# Minibinder variants against a TIGR02301 family protein

The target was a TIGR02301 family protein from Henriciella.

Target sequence: MMKQTFVHWRLLPALFLAFLPAMGANGQYQGEYQQDFNPDYDLSDTRSQDYLRDVVSLSSTLGSAHAIRLLCNGRDDQYWRVYMQELLGVEAPYRSRLRSSMVDAFNNAFQAESARRRQCDEAAVSAEKMYASTGQQLANALAEANLPSGARGR

Starting binder sequence: MTEEENRYMFTEPWTPEERERQREELRRLGGYGNPLYELLARAAERFLAGDPEARREFYQTAIEIFAEAEREPR

Structure prediction before any mutation:
Amino acid sequence: MMKQTFVHWRLLPALFLAFLPAMGANGQYQGEYQQDFNPDYDLSDTRSQDYLRDVVSLSSTLGSAHAIRLLCNGRDDQYWRVYMQELLGVEAPYRSRLRSSMVDAFNNAFQAESARRRQCDEAAVSAEKMYASTGQQLANALAEANLPSGARGR
Amino acid sequence: MTEEENRYMFTEPWTPEERERQREELRRLGGYGNPLYELLARAAERFLAGDPEARREFYQTAIEIFAEAEREPR
Repeated sequence: MMKQTFVHWRLLPALFLAFLPAMGANGQYQGEYQQDFNPDYDLSDTRSQDYLRDVVSLSSTLGSAHAIRLLCNGRDDQYWRVYMQELLGVEAPYRSRLRSSMVDAFNNAFQAESARRRQCDEAAVSAEKMYASTGQQLANALAEANLPSGARGR
Repeated sequence: MTEEENRYMFTEPWTPEERERQREELRRLGGYGNPLYELLARAAERFLAGDPEARREFYQTAIEIFAEAEREPR
């Protein structure tokens, strides 16, 4: 998919060792996706288009909020990143088009928010509150969604 | 504020073992300091184990996390 430059991805915390897909999985991803990826997984997904759109939008919202948290509170503030980790585990625990879309939405929103802001000011704080309000609306819609018992890509 | 700001989080397939390892790393960084995140993580594990009500509980806990963030001055 997007072959982001491996270097700018996850390298600075000691946590990003060797797992950087740009370094290990990126070029070989296409060769390996058939082994780890269940090709019928996406075909059996019965979640509605509206549901999947809301999941991806929630991922984008979390990315934007995460950027503001790092800007205002420093690199150790993982408040929204923890949420994103759990969201991936619930909605897209394995390789899938949805997982890629969620990760791309988070990362792109993070990068865009980070690029537009130089300092933590009142506008940044207000924007995070707006993102939290948006996330609350999306989570409420997802909580109330009617899904059949077998409806999921899990 | 360059390399850390360009950080990507999740591009690799997850096994249950790798998921737990990354959860522990985030915990060491203080990410799970809010008790609501323990509830969130428990709901996620119940969902993966097949509990049909866990998805709703996951998002209901998520609503509370967002509401708390909206109310709190940072």

All structures and effects on binding described here were computed, so they are plausible estimates rather than measurements.

## Helix 1, the N-terminal loop and helix 2

The first design made the edit R19→L in binder helix 1, where the arginine had only grazed target Q85 and G89. Once it was made, the predicted interaction was preserved as in the starting binder. The leucine rested against Q85, apparently adding too little to matter, and the start remained the best design so far.

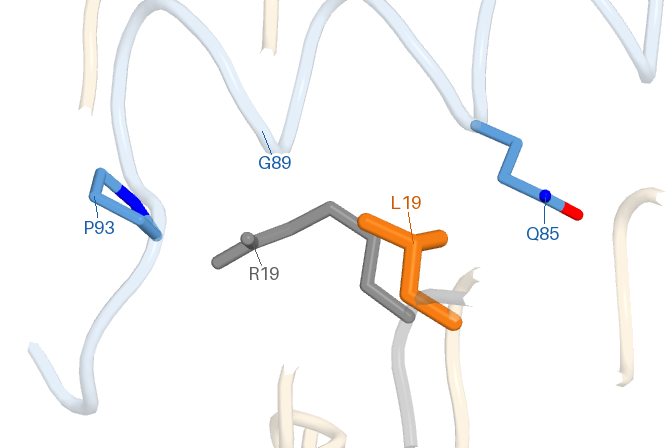
R19→L near target Q85, G89 and P93, with the old side chain in gray, the new one in orange and target residues in blue. Each close-up shows one of several predicted models, with close polar atoms joined by dashes; some don't hold up in repeat predictions, and the text doesn't count them.

N6→R changed a residue of the binder's N-terminal loop that had no lasting contact with the target. The call for this edit was that predicted binding stayed flat. The arginine found no steady partner either, which probably explained the result, and it was not kept.

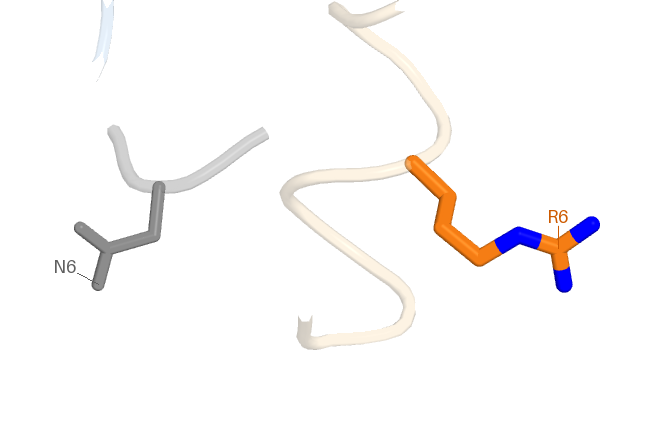
N6→R, with the old binder laid onto the new pose and no target residue near enough to draw.

The next design paired R21→A in helix 1 with Y37→V in helix 2. R21 had no regular target partner, while Y37 lay against target Y79, V82 and Y83 and hydrogen-bonded to the Y79 backbone. With both edits included, the binder was expected to track the best design so far closely. A21 stayed free and V37 still touched Y79 and V82, suggesting that a small nonpolar side chain could serve here. Neither edit was carried forward.

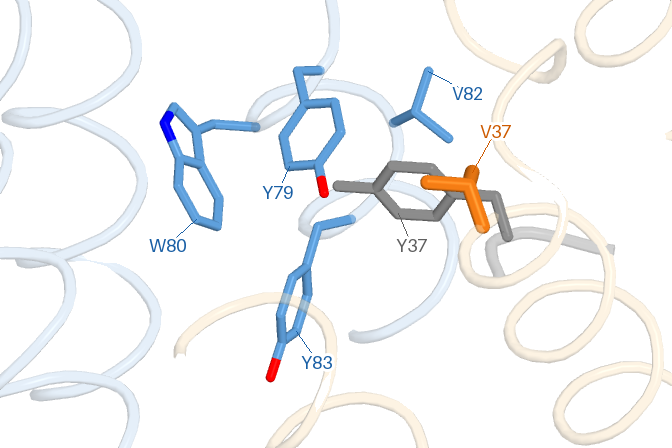
Y37→V beside target Y79, W80, V82 and Y83.

R7→L replaced a loop arginine that brushed target R81 and F110. With the leucine in place, the modelled interaction was much as before. It packed against target L70 and F110, but this extra nonpolar contact seemed to bring no net benefit, so the binder kept R7.

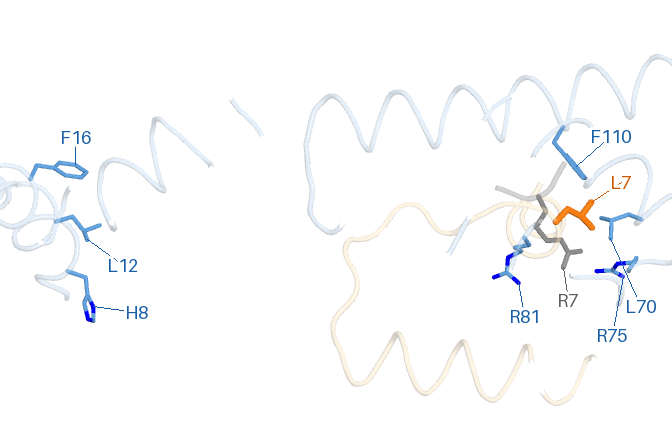
R7→L among target residues including L70, R75, R81 and F110.

## The helical face

A44→L in helix 2 came with F58→R in helix 3. A44 had just reached target E86 and V90, and F58 packed against target E86, L87 and V90. The prediction for the pair was that binding went down. L44 made no steady contact, and R58 formed a salt bridge with E86 but left L87. The pose shifted, and binder R23 lost its own bridge to E86. A charge on this partly nonpolar patch may have been costly, although the leucine could also have contributed. Both edits were dropped.

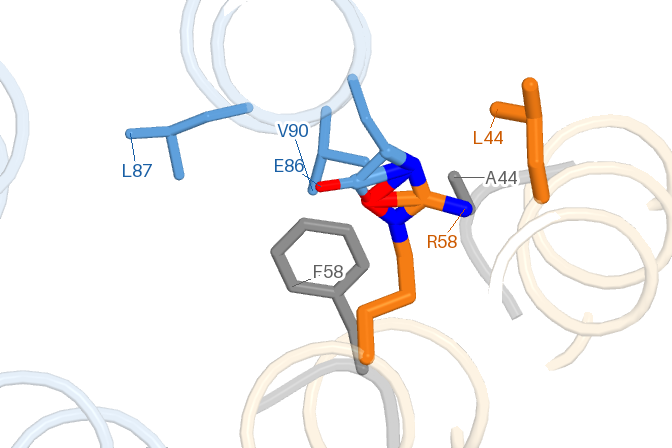
F58→R and A44→L with target E86, L87 and V90.

I63→A shortened a helix 3 residue that sat against target Q136, A139 and N140. As long as it was included, the binder was predicted to outbind the best design so far. The alanine only skimmed those residues and target Y83, so added contact did not explain the gain. Possibly the branched isoleucine had crowded a rather polar stretch of the target helix. The edit was carried forward.

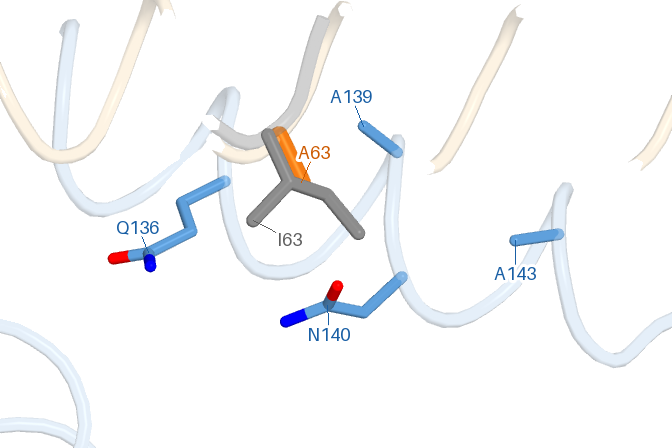
I63→A facing target Q136, A139, N140 and A143.

On that background, L26→A trimmed a helix 1 leucine lying on target Q78 and V82. After the edit, the computed interaction held at its previous level. The alanine kept only a faint contact with V82, while binder L40 picked up target Y83. The leucine's packing appeared dispensable, but removing it offered no advantage and L26 stayed.

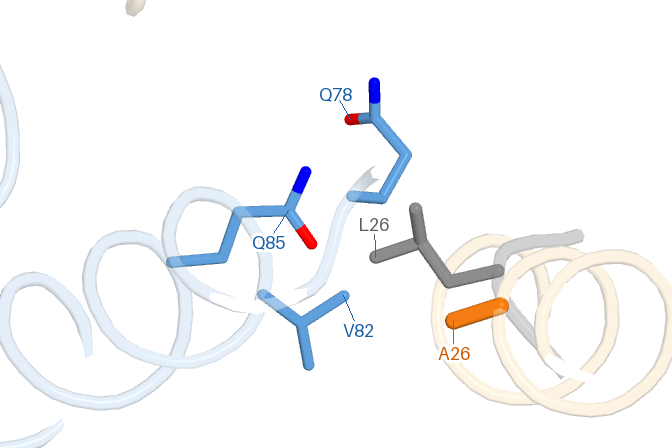
L26→A near target Q78, V82 and Q85.

## The N-terminal loop near target R99

P13→M replaced a loop proline nestled against target Y94, R95 and R99. The call here was no real change in predicted binding. The methionine gave up that packing and hydrogen-bonded to R99 through its backbone, while other loop contacts rearranged. Gains and losses may have cancelled, and the edit was set aside.

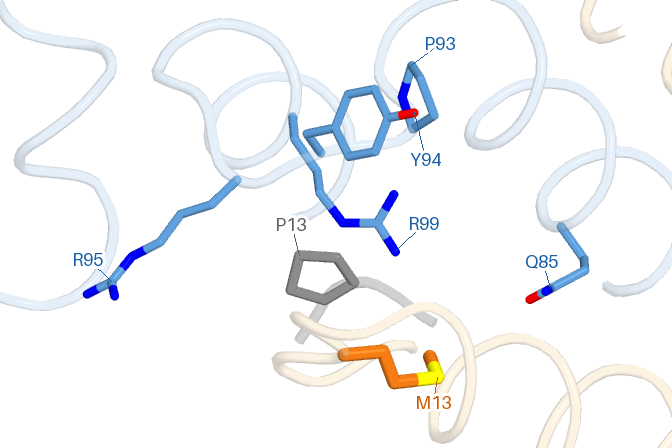
P13→M with target Q85, P93, Y94, R95 and R99.

T11→S removed a methyl group from a loop residue that touched target V103 and made a backbone hydrogen bond to target R99. With serine there, the binder was expected to bind more tightly than the best design so far. The R99 bond survived, the V103 contact went, and binder Y8 came to lie on target R81. An unbranched side chain perhaps let the loop settle more comfortably. T11→S was carried forward alongside I63→A.

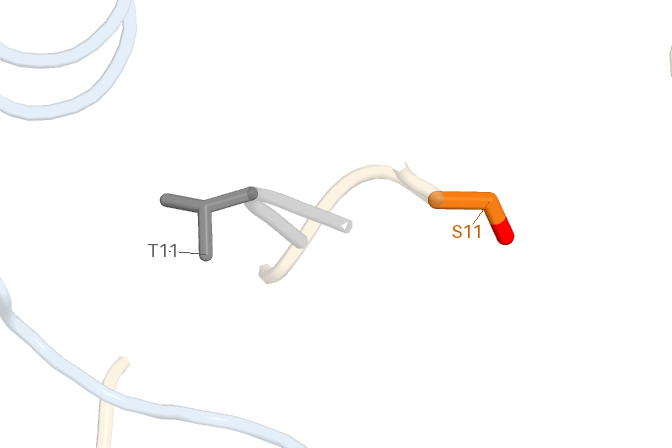
T11→S, with the old binder overlaid on the new pose and no target residue close enough to show.

R7→N and F10→V were made together. R7 lightly touched target N107 and Q111, whereas F10 packed among target R81, M84, L88, V103 and F106, its backbone bonded to R99. Once both were made, the predicted interaction was undermined. In a shifted pose, N7 hydrogen-bonded to target H66 and Q78, but V10 scarcely reached R99 and V103. Withdrawing the ring from its largely hydrophobic pocket was a plausible cause, though neither edit was tested alone. Neither was kept.

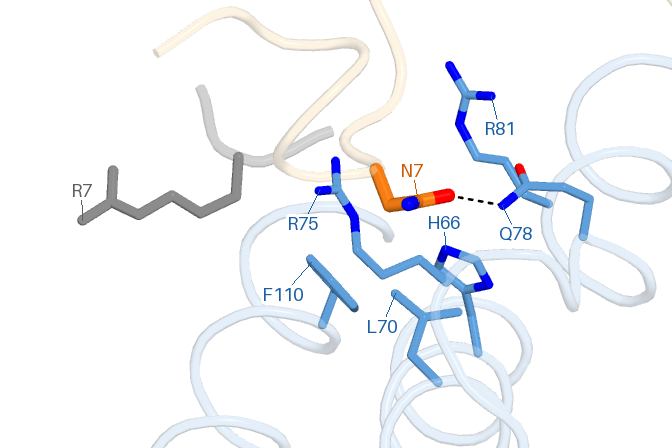
R7→N near target H66, L70, Q78 and F110, with the old binder laid onto the new pose.

## Around the target helix bearing Y79 and E86

Y32→F removed the hydroxyl from a tyrosine in the loop after binder helix 1, which had leaned on target V82 and hydrogen-bonded to E86. The call for this edit was that predicted binding fell sharply. The phenylalanine held no steady contact, the pose moved, and binder S11 lost its bond to target R99. The hydroxyl probably helped fix this loop against the target in that design. Y32 was retained.

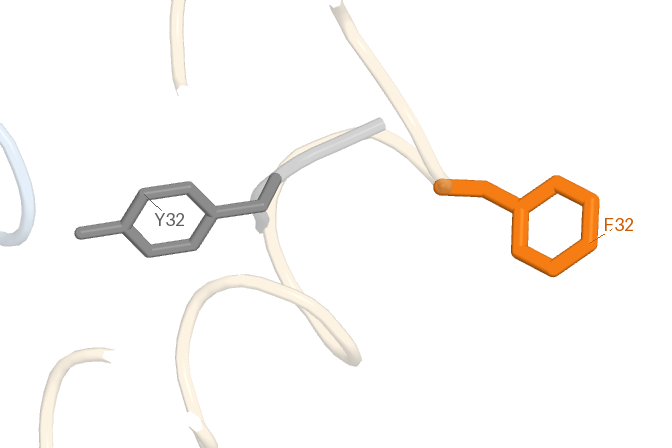
Y32→F, with the old binder superposed on the new pose and no target residue within drawing range.

Another design combined R23→K in helix 1 with I65→V in helix 3. R23 formed a salt bridge with target E86, and I65 lay against the target's aromatic Y79, W80 and Y83. As long as the pair was included, the binder was predicted to underperform the best design so far. K23 kept the bridge, while V65 left Y83, still touched Y79 and W80, and added a backbone bond to Y79. Thinner packing or a less suitable bridge geometry could have been responsible, and both edits were discarded.

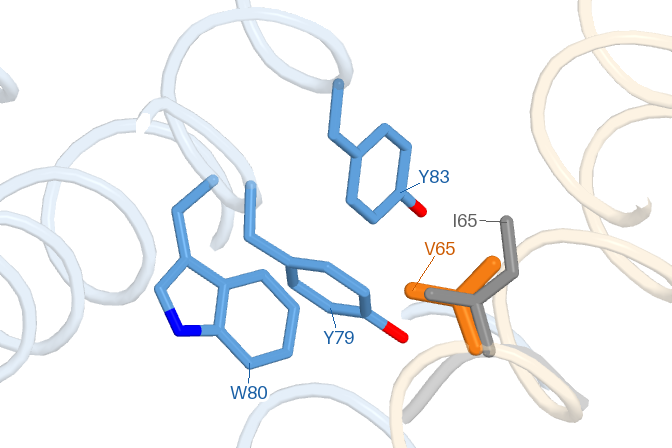
I65→V against target Y79, W80 and Y83.

G30→L added a side chain at the end of helix 1, where glycine had no persistent target contact. With this edit made, the modelled interaction weakened. The leucine found no partner, the pose shifted, and binder Y32 lost its hold on target V82 and E86. The added bulk seemed to disturb the neighbouring loop without supplying anything in return. The best design so far was unchanged.

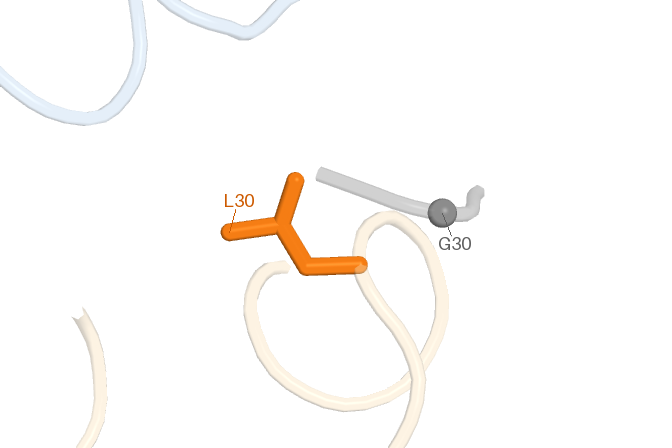
G30→L, with no target residue near enough to be drawn.

M9→A cut back an N-terminal loop methionine that only glanced off target R81. The prediction was that binding went down. The alanine had no stable contact, and as the pose moved, binder Y8 left R81 and binder S11 lost its bond to target R99. The methionine's own light contact hardly explained this, so it may have helped shape the loop. M9 stayed.

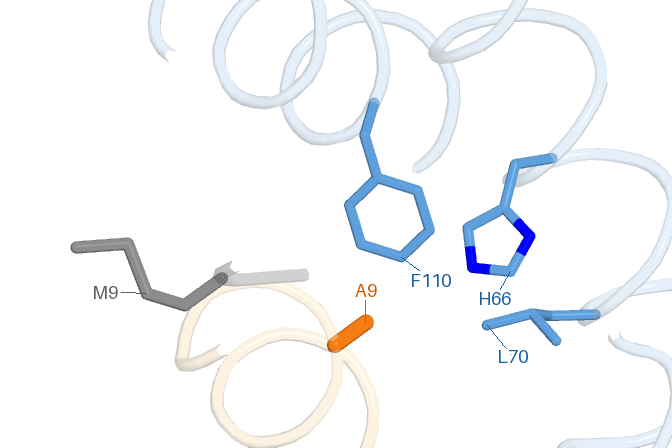
M9→A with target H66, L70 and F110, the old binder laid onto the new pose.

G30→L was then combined with A62→L in helix 3. G30 had no steady partner, and A62 touched target Y83 and made a backbone hydrogen bond to it. With both leucines included, the binder was expected to outbind the best design so far. L62 packed against target Y83 and A139, and L30 now covered target Y79, V82 and Y83, although binder Y32 again lost its contacts. Since G30→L alone had been unfavorable, L62 appeared to make the difference, either directly or by helping L30 reach the target. A62→L was not tested alone, and both edits were carried forward.

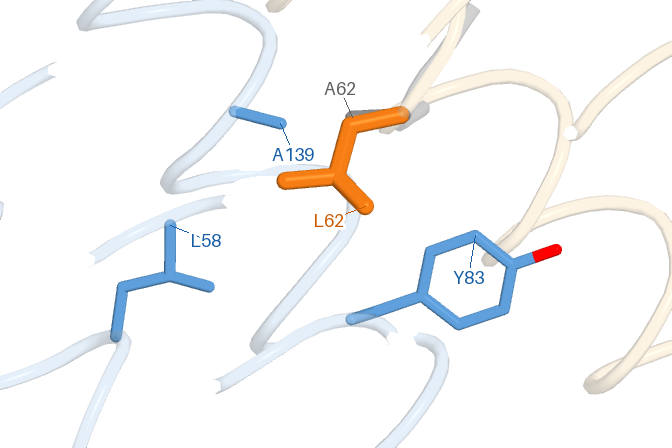
A62→L with target L58, Y83 and A139.

## The loop aromatics and the surface around target V82

Y8→F was paired with L26→A. Y8 packed against target H66, R81, F106 and F110, hydrogen-bonding to H66 and, through its backbone, to N107. L26 by then touched target V82, Q85 and E86. Once both edits were made, the predicted interaction was preserved. F8 lost H66 and F110 but kept R81, F106 and the backbone bond, and A26 still met V82. The ring and backbone seemed sufficient at position 8, but neither edit was adopted.

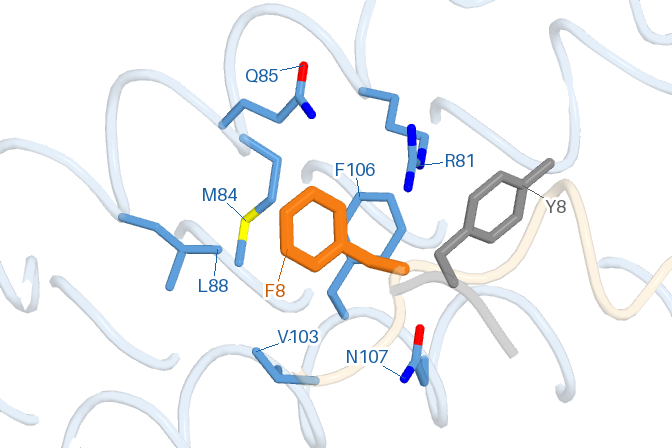
Y8→F among target residues including R81, M84, F106 and N107.

F10→D and E12→V came together in the same loop. F10 was surrounded by target R81, M84, Q85, L88, V103 and F106, while E12 made only slight contact with target R95 and R99. The call for the pair was that computed binding stayed flat. D10 merely grazed V103, V12 made a backbone bond to R99, and in a shifted pose the backbone of binder E5 and N6 bonded to target R81, H66 and Q78. Those bonds may have offset the lost ring, suggesting that the loop had more than one workable arrangement. The edits were not kept.

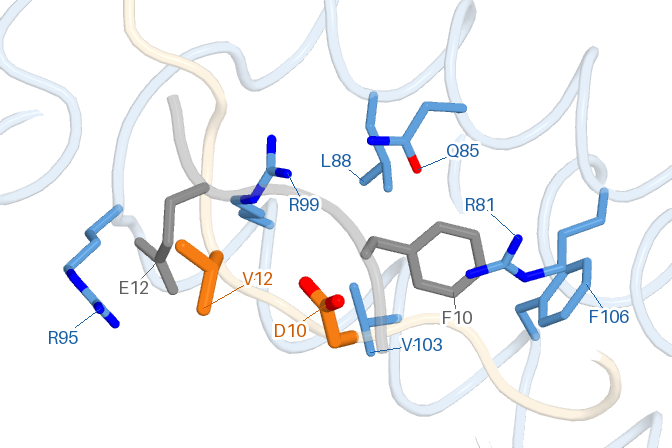
F10→D and E12→V near target R81, L88, R95, R99, V103 and F106.

L26→A was also made alone on this background, where the leucine lay across target V82, Q85 and E86. With it included, the binder was predicted to stay level with the best design so far. The alanine retained only V82, and binder R56 gained a salt bridge to target E144. A large side chain again looked unnecessary here, though L26 was left in place.

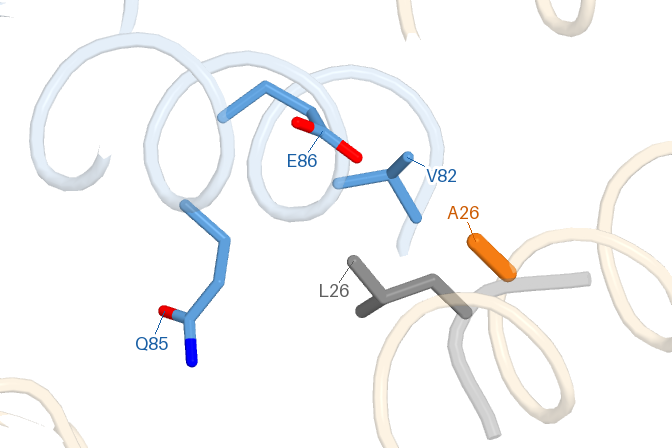
L26→A beside target V82, Q85 and E86.

Y37→E replaced the helix 2 tyrosine that now packed against target V82, Y83 and E86 and hydrogen-bonded to E86. Once the edit was made, the predicted interaction was severely undermined. The glutamate touched and hydrogen-bonded to Y83 but lost V82 and E86, and farther away binder R7 and Y8 released target D104 and H66, respectively. Valine had been tolerated here on an earlier background, so a negative charge near E86 was a likelier cause than loss of the ring alone. The edit was rejected.

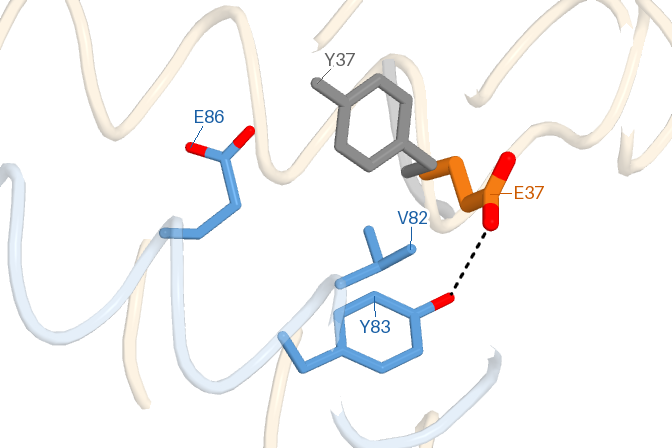
Y37→E next to target V82, Y83 and E86.

## The interface as a whole

The best design overall carried T11→S, G30→L, A62→L and I63→A. It was predicted to bind far better than the start, and its interface was modelled with confidence.

Its sequence: MTEEENRYMFSEPWTPEERERQREELRRLLGYGNPLYELLARAAERFLAGDPEARREFYQTLAEIFAEAEREPR

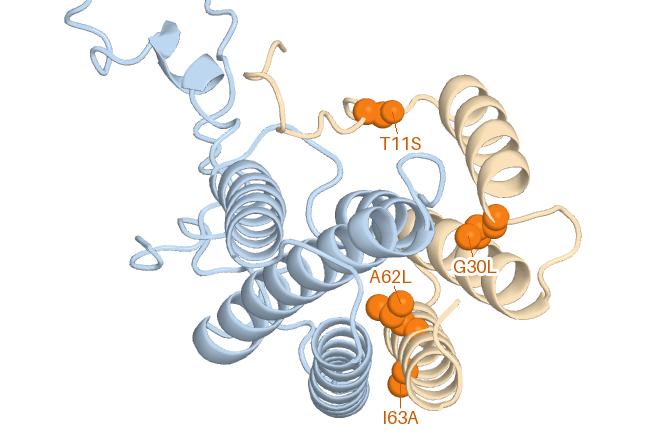
The whole final complex, with the target in pale blue, the binder in pale orange and side chains that differ from the start as orange spheres.

The predictions favored nonpolar cover over target Y79, W80, V82 and Y83, supplied by binder L30, Y37, L62 and I65. Leucine at position 30 was favorable only in the company of L62, and alanine was preferred to isoleucine at 63. Binder F58 extended the packing to target L87 and V90. The binder's aromatic Y59 and F66 also made broad contacts, though neither was varied. Target E86 was met by a positive charge from binder R23 and a tyrosine hydroxyl, first from Y32 and later from Y37.

In the binder's N-terminal loop, the predictions favored serine at 11, with its backbone bonded to target R99, and methionine over alanine at 9. Either tyrosine or phenylalanine served at 8. F10 filled a hydrophobic pocket, although one rearranged loop managed without it. Binder positions 6, 7, 13, 19 and 26 each tolerated a single substitution.

The predictions argued most strongly against an acidic residue at binder position 37, and against removing the Y32 hydroxyl while it engaged target E86. They also disfavored the pairs A44→L with F58→R, R7→N with F10→V, and R23→K with I65→V. Overall, they favored hydrophobic side chains sized to fit around target Y83, with complementary polar partners for E86.